# Nanobody swaps against cysteine dioxygenase

Target, cysteine dioxygenase: MDQTEVLKPNTLEELIQILHEIFASDKVNIEEVQNIVESYESNPREWMKFAKFDQYRYTRNLVDEGNGKFNLMILCWGEGHGSSIHDHANSHCFLKILQGSLKETLYEWPKKKSNTEMVKKAEGVLKLNQCAYINDSIGLHRVENPSHTETAVSLHLYSPPFGECNTFDQRTGHTNSVKMTFWSKYGERTPFAIAQSQENN

Starting nanobody, numbered sequentially along the chain: QVQLQESGGGLVQAGGSLRLSCAASGSTFSILSLGWYRQAPGKLRELVAAIIGFKRLVYADSVKGRFTISRDNAKNTVYLQMNSLKAEDTAVYYCNAIDLWRLTGDDYWGQGTQVTVSS

Predicted complex (target, then binder):
Amino acid sequence: MDQTEVLKPNTLEELIQILHEIFASDKVNIEEVQNIVESYESNPREWMKFAKFDQYRYTRNLVDEGNGKFNLMILCWGEGHGSSIHDHANSHCFLKILQGSLKETLYEWPKKKSNTEMVKKAEGVLKLNQCAYINDSIGLHRVENPSHTETAVSLHLYSPPFGECNTFDQRTGHTNSVKMTFWSKYGERTPFAIAQSQENN
Amino acid sequence: QVQLQESGGGLVQAGGSLRLSCAASGSTFSILSLGWYRQAPGKLRELVAAIIGFKRLVYADSVKGRFTISRDNAKNTVYLQMNSLKAEDTAVYYCNAIDLWRLTGDDYWGQGTQVTVSS
């Protein structure tokens, strides 16, 4: 019996504890992380205190700082909300659906001096409890709530943590650096997030 | 240190089927993604189908419902079942792999296998 098969979280709190144990190691099995995150069956009673929505833009809500090894956060997507096309700052990205669904469009990195429309690589819809993995070797992506009548909620794990990433103009490939800020932390709204937004795409 | 070998290409009549294989060898324990691109003359290389991030299946819109990607983990081999082939599917098909340990950098590519769909 493979001992690693006993690590199935029954709650969000257990998931966080398991992630801390995994990321304390010098070597992290990324496929194992994806499987463990996916295996958590979403329970709104466990995460709703973090799920703070904004009327106009999706929000980033910090759940756990991962002792500097990762960030765990919940993103809340109002009807029709979407991200820019962005990279992941040489970090791992795990994206799990907690409520609703999200459309992910994958893009190729733009060629130098091309100044041309971004090349779509693939697209698909992520459904409840599914966990997708991306890093900069796979490419770039845009994430959107395709519903105009239902909200969506996703759980994101980034390792290592990053506070800045690049966004890309779909028509030209033009790159902008943006700072990533939190709408809330540990269930509490941050004062500066109300007055300032860096995700105003 | 990953080597990719394609097989299964050829000439087929429109409406027919082919099955492509791509065997990965060498240092394959950290392959993050494995799949297929294609390139027709005068066109950019495009993704056809892949297993990315270990288990997520992706397909180009032009092949959804006609092509199926699958994997034999024991052999580190990925298959592309190509049904209801059309003339527009004519291209050189390349196997592609992305290694987890290369967060940024070059992919691994096979030599390519020609698929020609006659009308």

All structures and binding outcomes here come from computation, and none is measured.

## Step 1: G53->I

Swapping G53->I in CDR2 is computed to be strongly unfavorable. In the starting design, the glycine backbone hydrogen-bonds to target Q34, while the variant cannot be placed reliably on the target. A branched side chain may crowd the interface or disallow a loop shape that glycine permits. The starting design remains the parent, the best design so far.

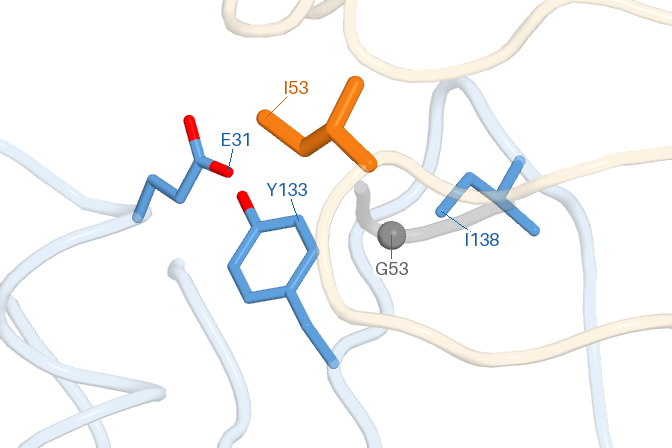
G53->I with the variant laid onto the parent's pose, showing the old residue in gray, the new one in orange and target E31, Y133 and I138 in blue. These views use one predicted model apiece and draw its polar contacts as dashes; a bond that most other predictions lack is treated as absent in the text.

## Step 2: V58->L

With V58->L in CDR2, predicted affinity decreases. Both valine and leucine rest against target A122, so the contacts do not explain the difference. The shorter side chain may simply fit better there, and V58 stays.

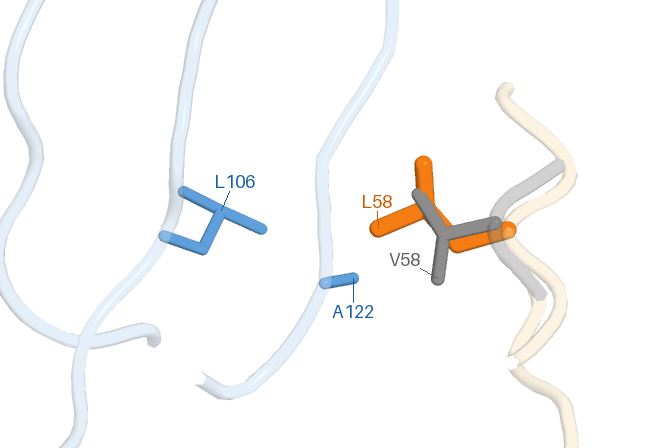
V58->L beside target L106 and A122.

## Step 3: T104->R

The CDR3 swap T104->R scores above the parent. Threonine offers only a backbone hydrogen bond to target S137. Arginine keeps it and also lies against target loop residues W109 and D136. Its reach probably helps, and its flat, positive tip is well suited to aromatic and acidic neighbors. This variant becomes the parent.

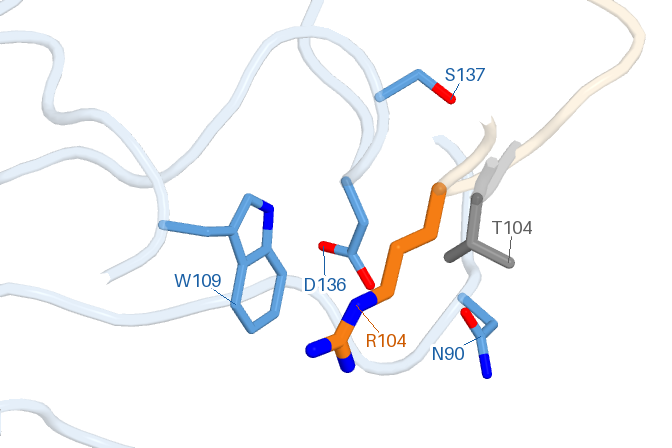
T104->R with target N90, W109, D136 and S137.

## Step 4: L32->S and F54->Q

Predicted affinity is far lower with L32->S in CDR1 and F54->Q in CDR2. In the parent, binder L32 meets target Y133 and I138, and binder F54 covers target I30, E31 and Y133. The variant has no dependable docked structure. Polar side chains likely match this largely hydrophobic patch poorly, though the effects of the two swaps cannot be separated. Neither is kept.

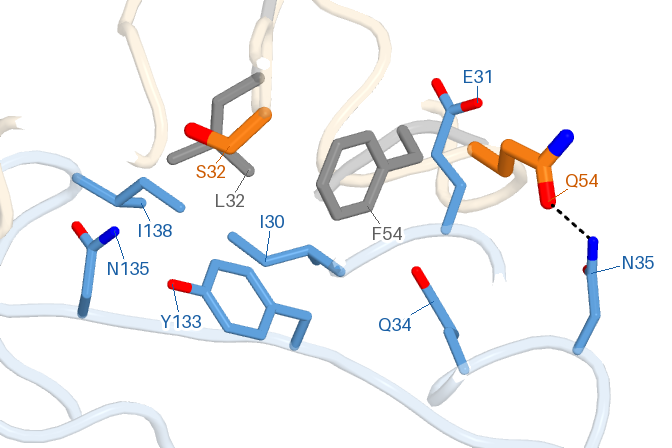
L32->S and F54->Q among target I30, E31, Q34, Y133 and I138.

## Step 5: L32->M and L103->D

Pairing L32->M in CDR1 with L103->D in CDR3 is computed to be unfavorable. Methionine retains target Y133 and I138 and reaches N135 and S137 as well, but aspartate gives up leucine's hold on target N90 and N135. Binder R104 loses target D136 and its backbone bond to S137, while binder R56 gains a hydrogen bond to the target E104 backbone. A negative charge near target D136 might unsettle CDR3, but neither swap is tested alone. The parent stands.

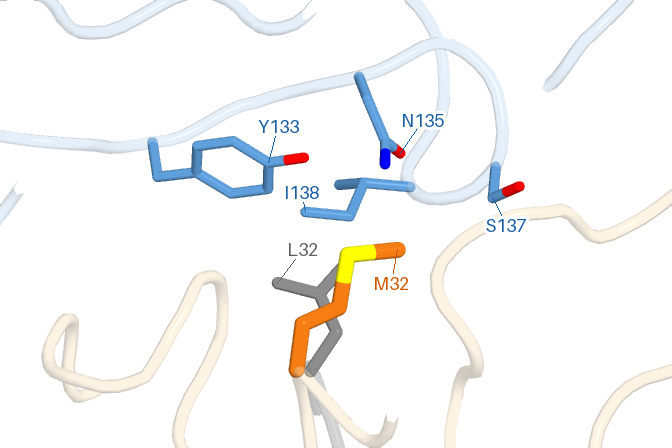
L32->M next to target Y133, N135, S137 and I138.

## Step 6: W101->D and L103->P

Predicted affinity increases when CDR3 takes W101->D and L103->P. Tryptophan only grazes target V28, and aspartate finds no lasting partner. Proline trades leucine's contacts with target N90 and N135 for a light touch on S137. Binder R104 now leans on target S137, though it and binder R102 lose their backbone bonds to that residue.

These contacts do not explain the gain. Proline may stiffen the loop, or aspartate may suit an exposed position better than tryptophan. Both swaps carry forward.

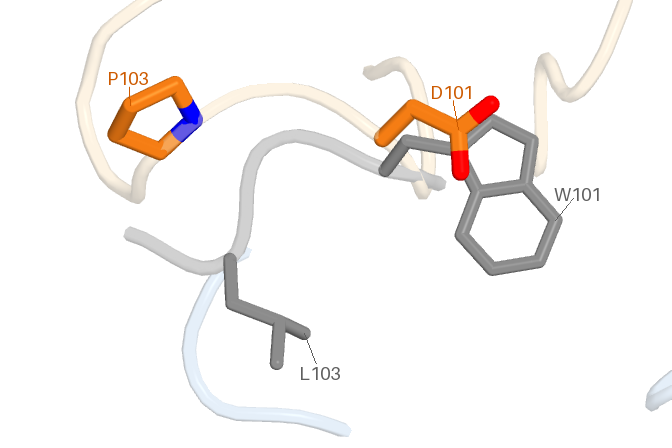
W101->D and L103->P, with the old binder laid onto the new pose.

## Step 7: P103->L and R104->L

The CDR3 variant with P103->L and R104->L scores far below the parent. Position 103 just brushes target S137 with either side chain. At 104, leucine still meets target W109 but loses arginine's contacts with D136 and S137. That fits a preference for a long, positive side chain beside this polar loop, although removing proline may also cost something. P103 and R104 remain.

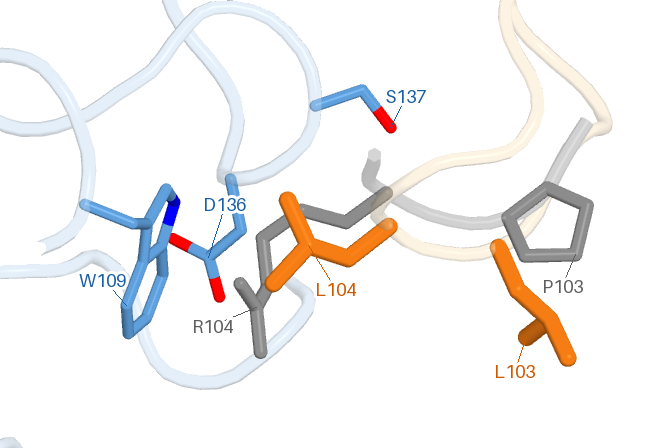
P103->L and R104->L with target W109, D136 and S137.

## Step 8: I52->F

For I52->F in CDR2, predicted affinity is lower. Isoleucine only skims target L106, whereas phenylalanine presses against both L106 and K121. The added contact does not account for a loss, but the rigid ring may be awkward to accommodate against these strands. The parent keeps I52.

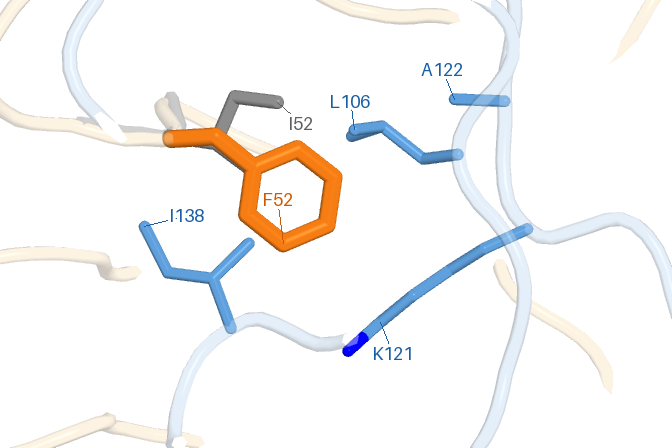
I52->F near target L106, K121, A122 and I138.

## Step 9: I31->L

I31->L in CDR1 is computed to be favorable. Isoleucine has no stable contact, while leucine settles against target I30, perhaps because it branches farther from the backbone.

The surrounding interface shifts too. Binder S30 gains a hydrogen bond to target E31, binder F54 reaches target Q34, and the binder L100 backbone bonds to target Y133. In exchange, binder L32 leaves target I138, and binder G53 and K55 let go of target Q34. This variant is the new parent.

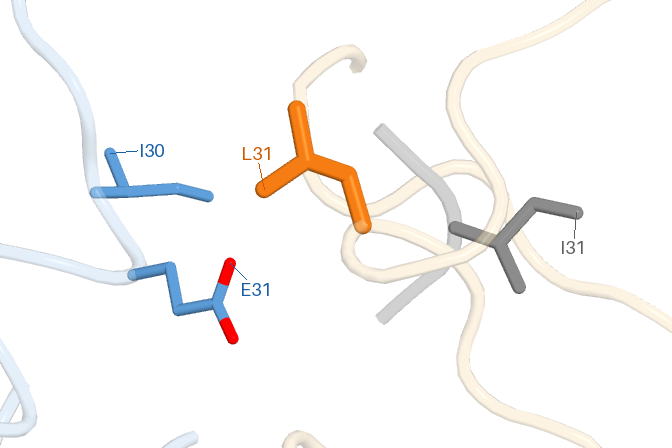
I31->L beside target I30 and E31, with the old binder laid onto the new pose.

## Step 10: F54->Y

Predicted affinity decreases sharply with F54->Y in CDR2. Phenylalanine spans target I30, E31, Q34 and Y133, but tyrosine holds only I30 and E31. Binder S30 and L31 also lose their partners on the target helix, although binder K55 gains a hydrogen bond to target N35. The site seems to have little room for the added hydroxyl, and F54 stays.

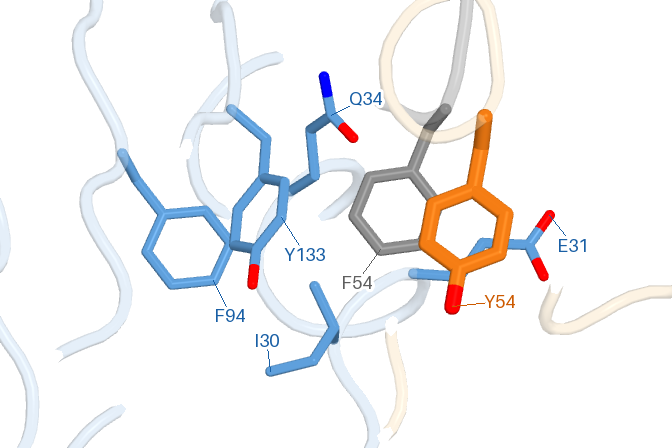
F54->Y among target I30, E31, Q34, F94 and Y133.

## Step 11: S30->Y

The CDR1 swap S30->Y scores far below the parent. Serine's hydrogen bond to target E31 gives way to a glancing contact. Binder L31 comes off target I30, and binder F54 loses target Q34 and Y133. Tyrosine also has a hydroxyl, but probably carries it too far out to make the same bond. The swap is dropped.

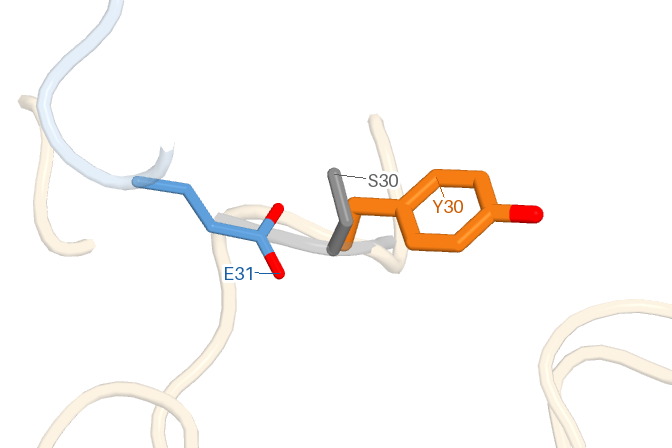
S30->Y beside target E31.

## Step 12: S30->K

At the same CDR1 position, S30->K is computed to be highly unfavorable. Lysine could in principle pair with target E31, yet it makes only faint contact and serine's hydrogen bond is gone. Binder F54 loses target Q34, and the bonds from binder R56 to the target E104 backbone and from binder L100 to target Y133 disappear. Together with step 11, this suggests that short reach matters more here than opposite charge. S30 is retained.

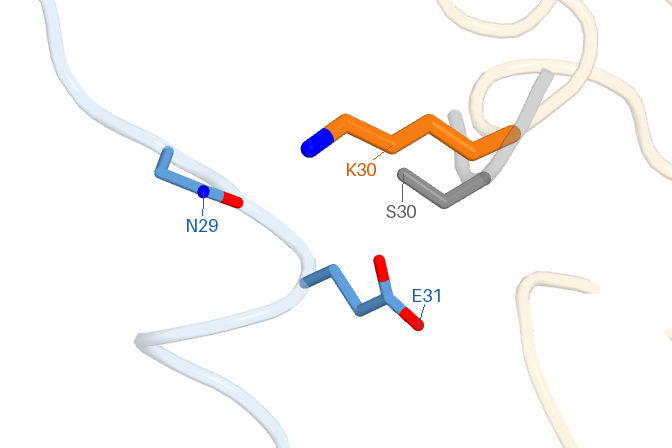
S30->K with target N29 and E31.

## Step 13: I98->T and R102->N

With I98->T and R102->N in CDR3, predicted affinity is much lower. Isoleucine lies against target S137 and I138, and the smaller, more polar threonine keeps only S137. The backbone bond from binder R102 to target S137, present again in this parent, fades to a slight touch with asparagine. Binder S30, L31 and F54 also lose helix contacts. Reduced hydrophobic cover on target I138 is a plausible cause, but either swap could be responsible. Both are discarded.

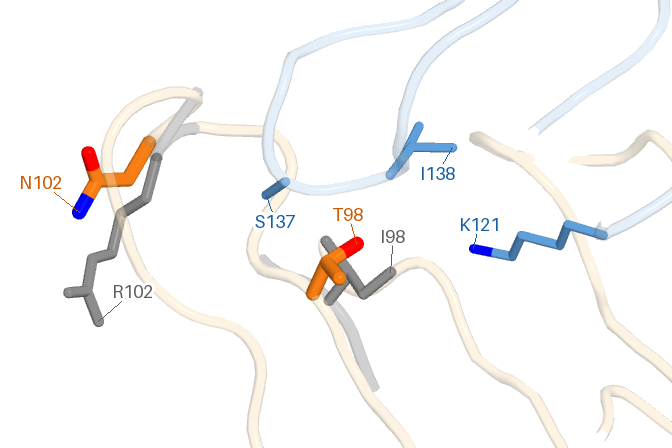
I98->T and R102->N with target K121, S137 and I138.

## Step 14: L31->F and D101->L

The combination of L31->F in CDR1 and D101->L in CDR3 scores below the parent. Phenylalanine still meets target I30. Position 101 stays marginal, brushing target I30 and H92 as aspartate and only I30 as leucine. Binder S30 loses its bond to target E31 and binder F54 leaves target Q34, so the larger ring may displace its neighbors, though its share of the loss is unknown. The parent is unchanged.

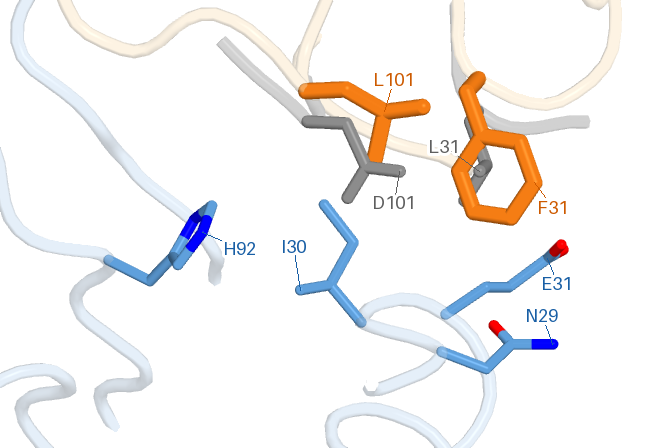
L31->F and D101->L near target N29, I30, E31 and H92.

## Step 15: L100->V

L100->V in CDR3 brings a large decrease in predicted affinity. Leucine nestles against target Y133 and I138, with backbone hydrogen bonds to Y133 and N135. Valine keeps only the interactions with target Y133, and binder S30, L31 and F54 lose helix contacts. It appears too short to reach across to target I138. L100 stays.

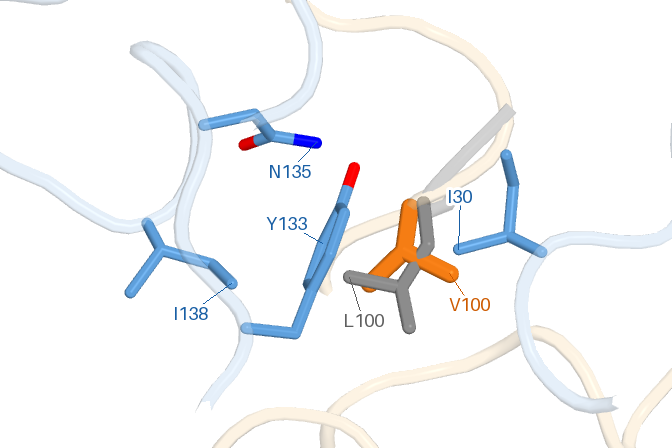
L100->V among target I30, Y133, N135 and I138.

## Step 16: L31->I and D107->E

Together, L31->I in CDR1 and D107->E in CDR3 are computed to be very unfavorable. Isoleucine forfeits target I30, and glutamate loses aspartate's faint contact with target S137. Binder S30 releases target E31, and binder F54 releases target Q34 and Y133. New hydrogen bonds from binder K55 and P103 apparently do not compensate. Step 9 suggests that reverting position 31 explains part of the loss, while the effect of E107 is unresolved. Neither swap carries forward.

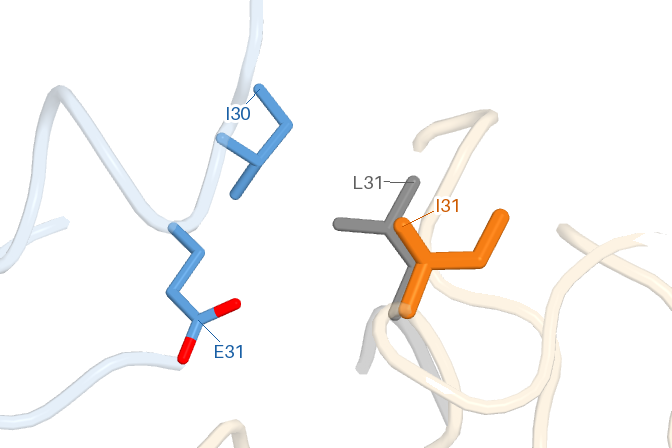
L31->I beside target I30 and E31.

## Step 17: P103->G

Predicted affinity is lower with P103->G in CDR3. Proline is much more engaged in this parent than in step 6, sitting against target N90, H92 and N135 and making backbone hydrogen bonds with D136 and S137. Glycine merely grazes target S137, and binder R102 and R104 lose their backbone bonds to it. Lost side-chain contact and a more flexible loop probably both contribute. P103 is kept.

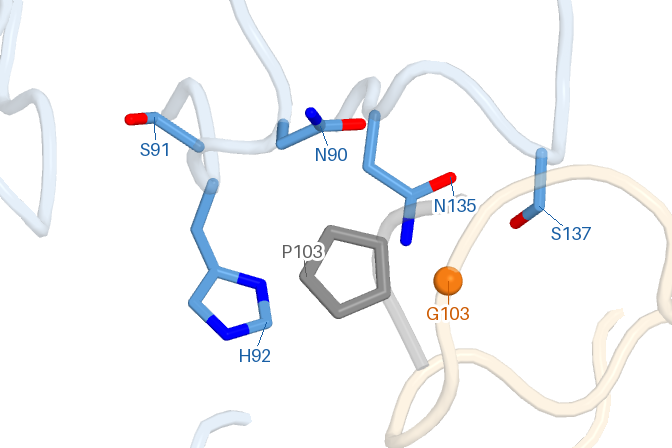
P103->G with target N90, S91, H92, N135 and S137.

## The resulting design

The best design is the parent from step 9: QVQLQESGGGLVQAGGSLRLSCAASGSTFSLLSLGWYRQAPGKLRELVAAIIGFKRLVYADSVKGRFTISRDNAKNTVYLQMNSLKAEDTAVYYCNAIDLDRPRGDDYWGQGTQVTVSS

It carries I31->L, W101->D, L103->P and T104->R. Its predicted affinity is far higher than that of the starting nanobody, and its interface is modelled with confidence.

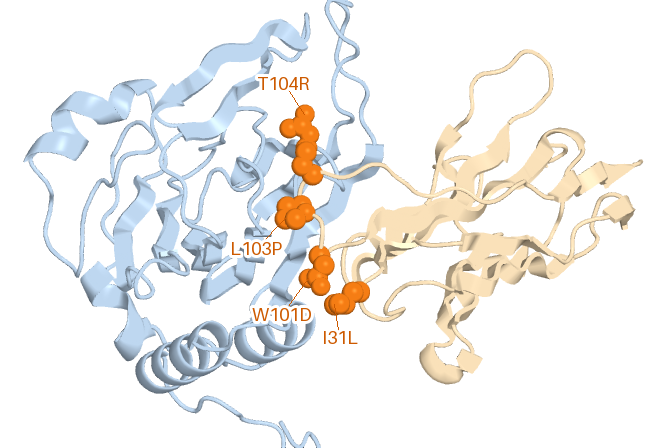
The whole final complex, with the target in pale blue, the binder in pale orange and the side chains that differ from the start as orange spheres.

## What this target wants from a binder

Along the target helix bearing I30, E31 and Q34, the predictions favor closely sized side chains: a small hydrogen-bonding residue at binder position 30, leucine at 31, and phenylalanine at 54, which also reaches target Y133. These contacts often vanish together, even after CDR3 swaps, which suggests that they depend on how the whole binder sits.

From target Y133 to I138, the predictions favor aliphatic side chains and backbone hydrogen bonds from CDR3. Binder L100 and I98 supply the hydrophobic surface, with clearer evidence for L100. Proline is preferred to glycine at 103, and arginine to threonine at 104, beside target W109 and D136. Binder K55 and R56 form modelled salt bridges with target E38 and E104 respectively, though no swap tests them.

The predictions disfavor isoleucine in place of binder G53, long side chains at 30, added bulk at 52 or 58, a hydroxyl on the ring at 54 and a shorter side chain at 100. Extra contact alone, as with I52->F, does not ensure higher predicted affinity.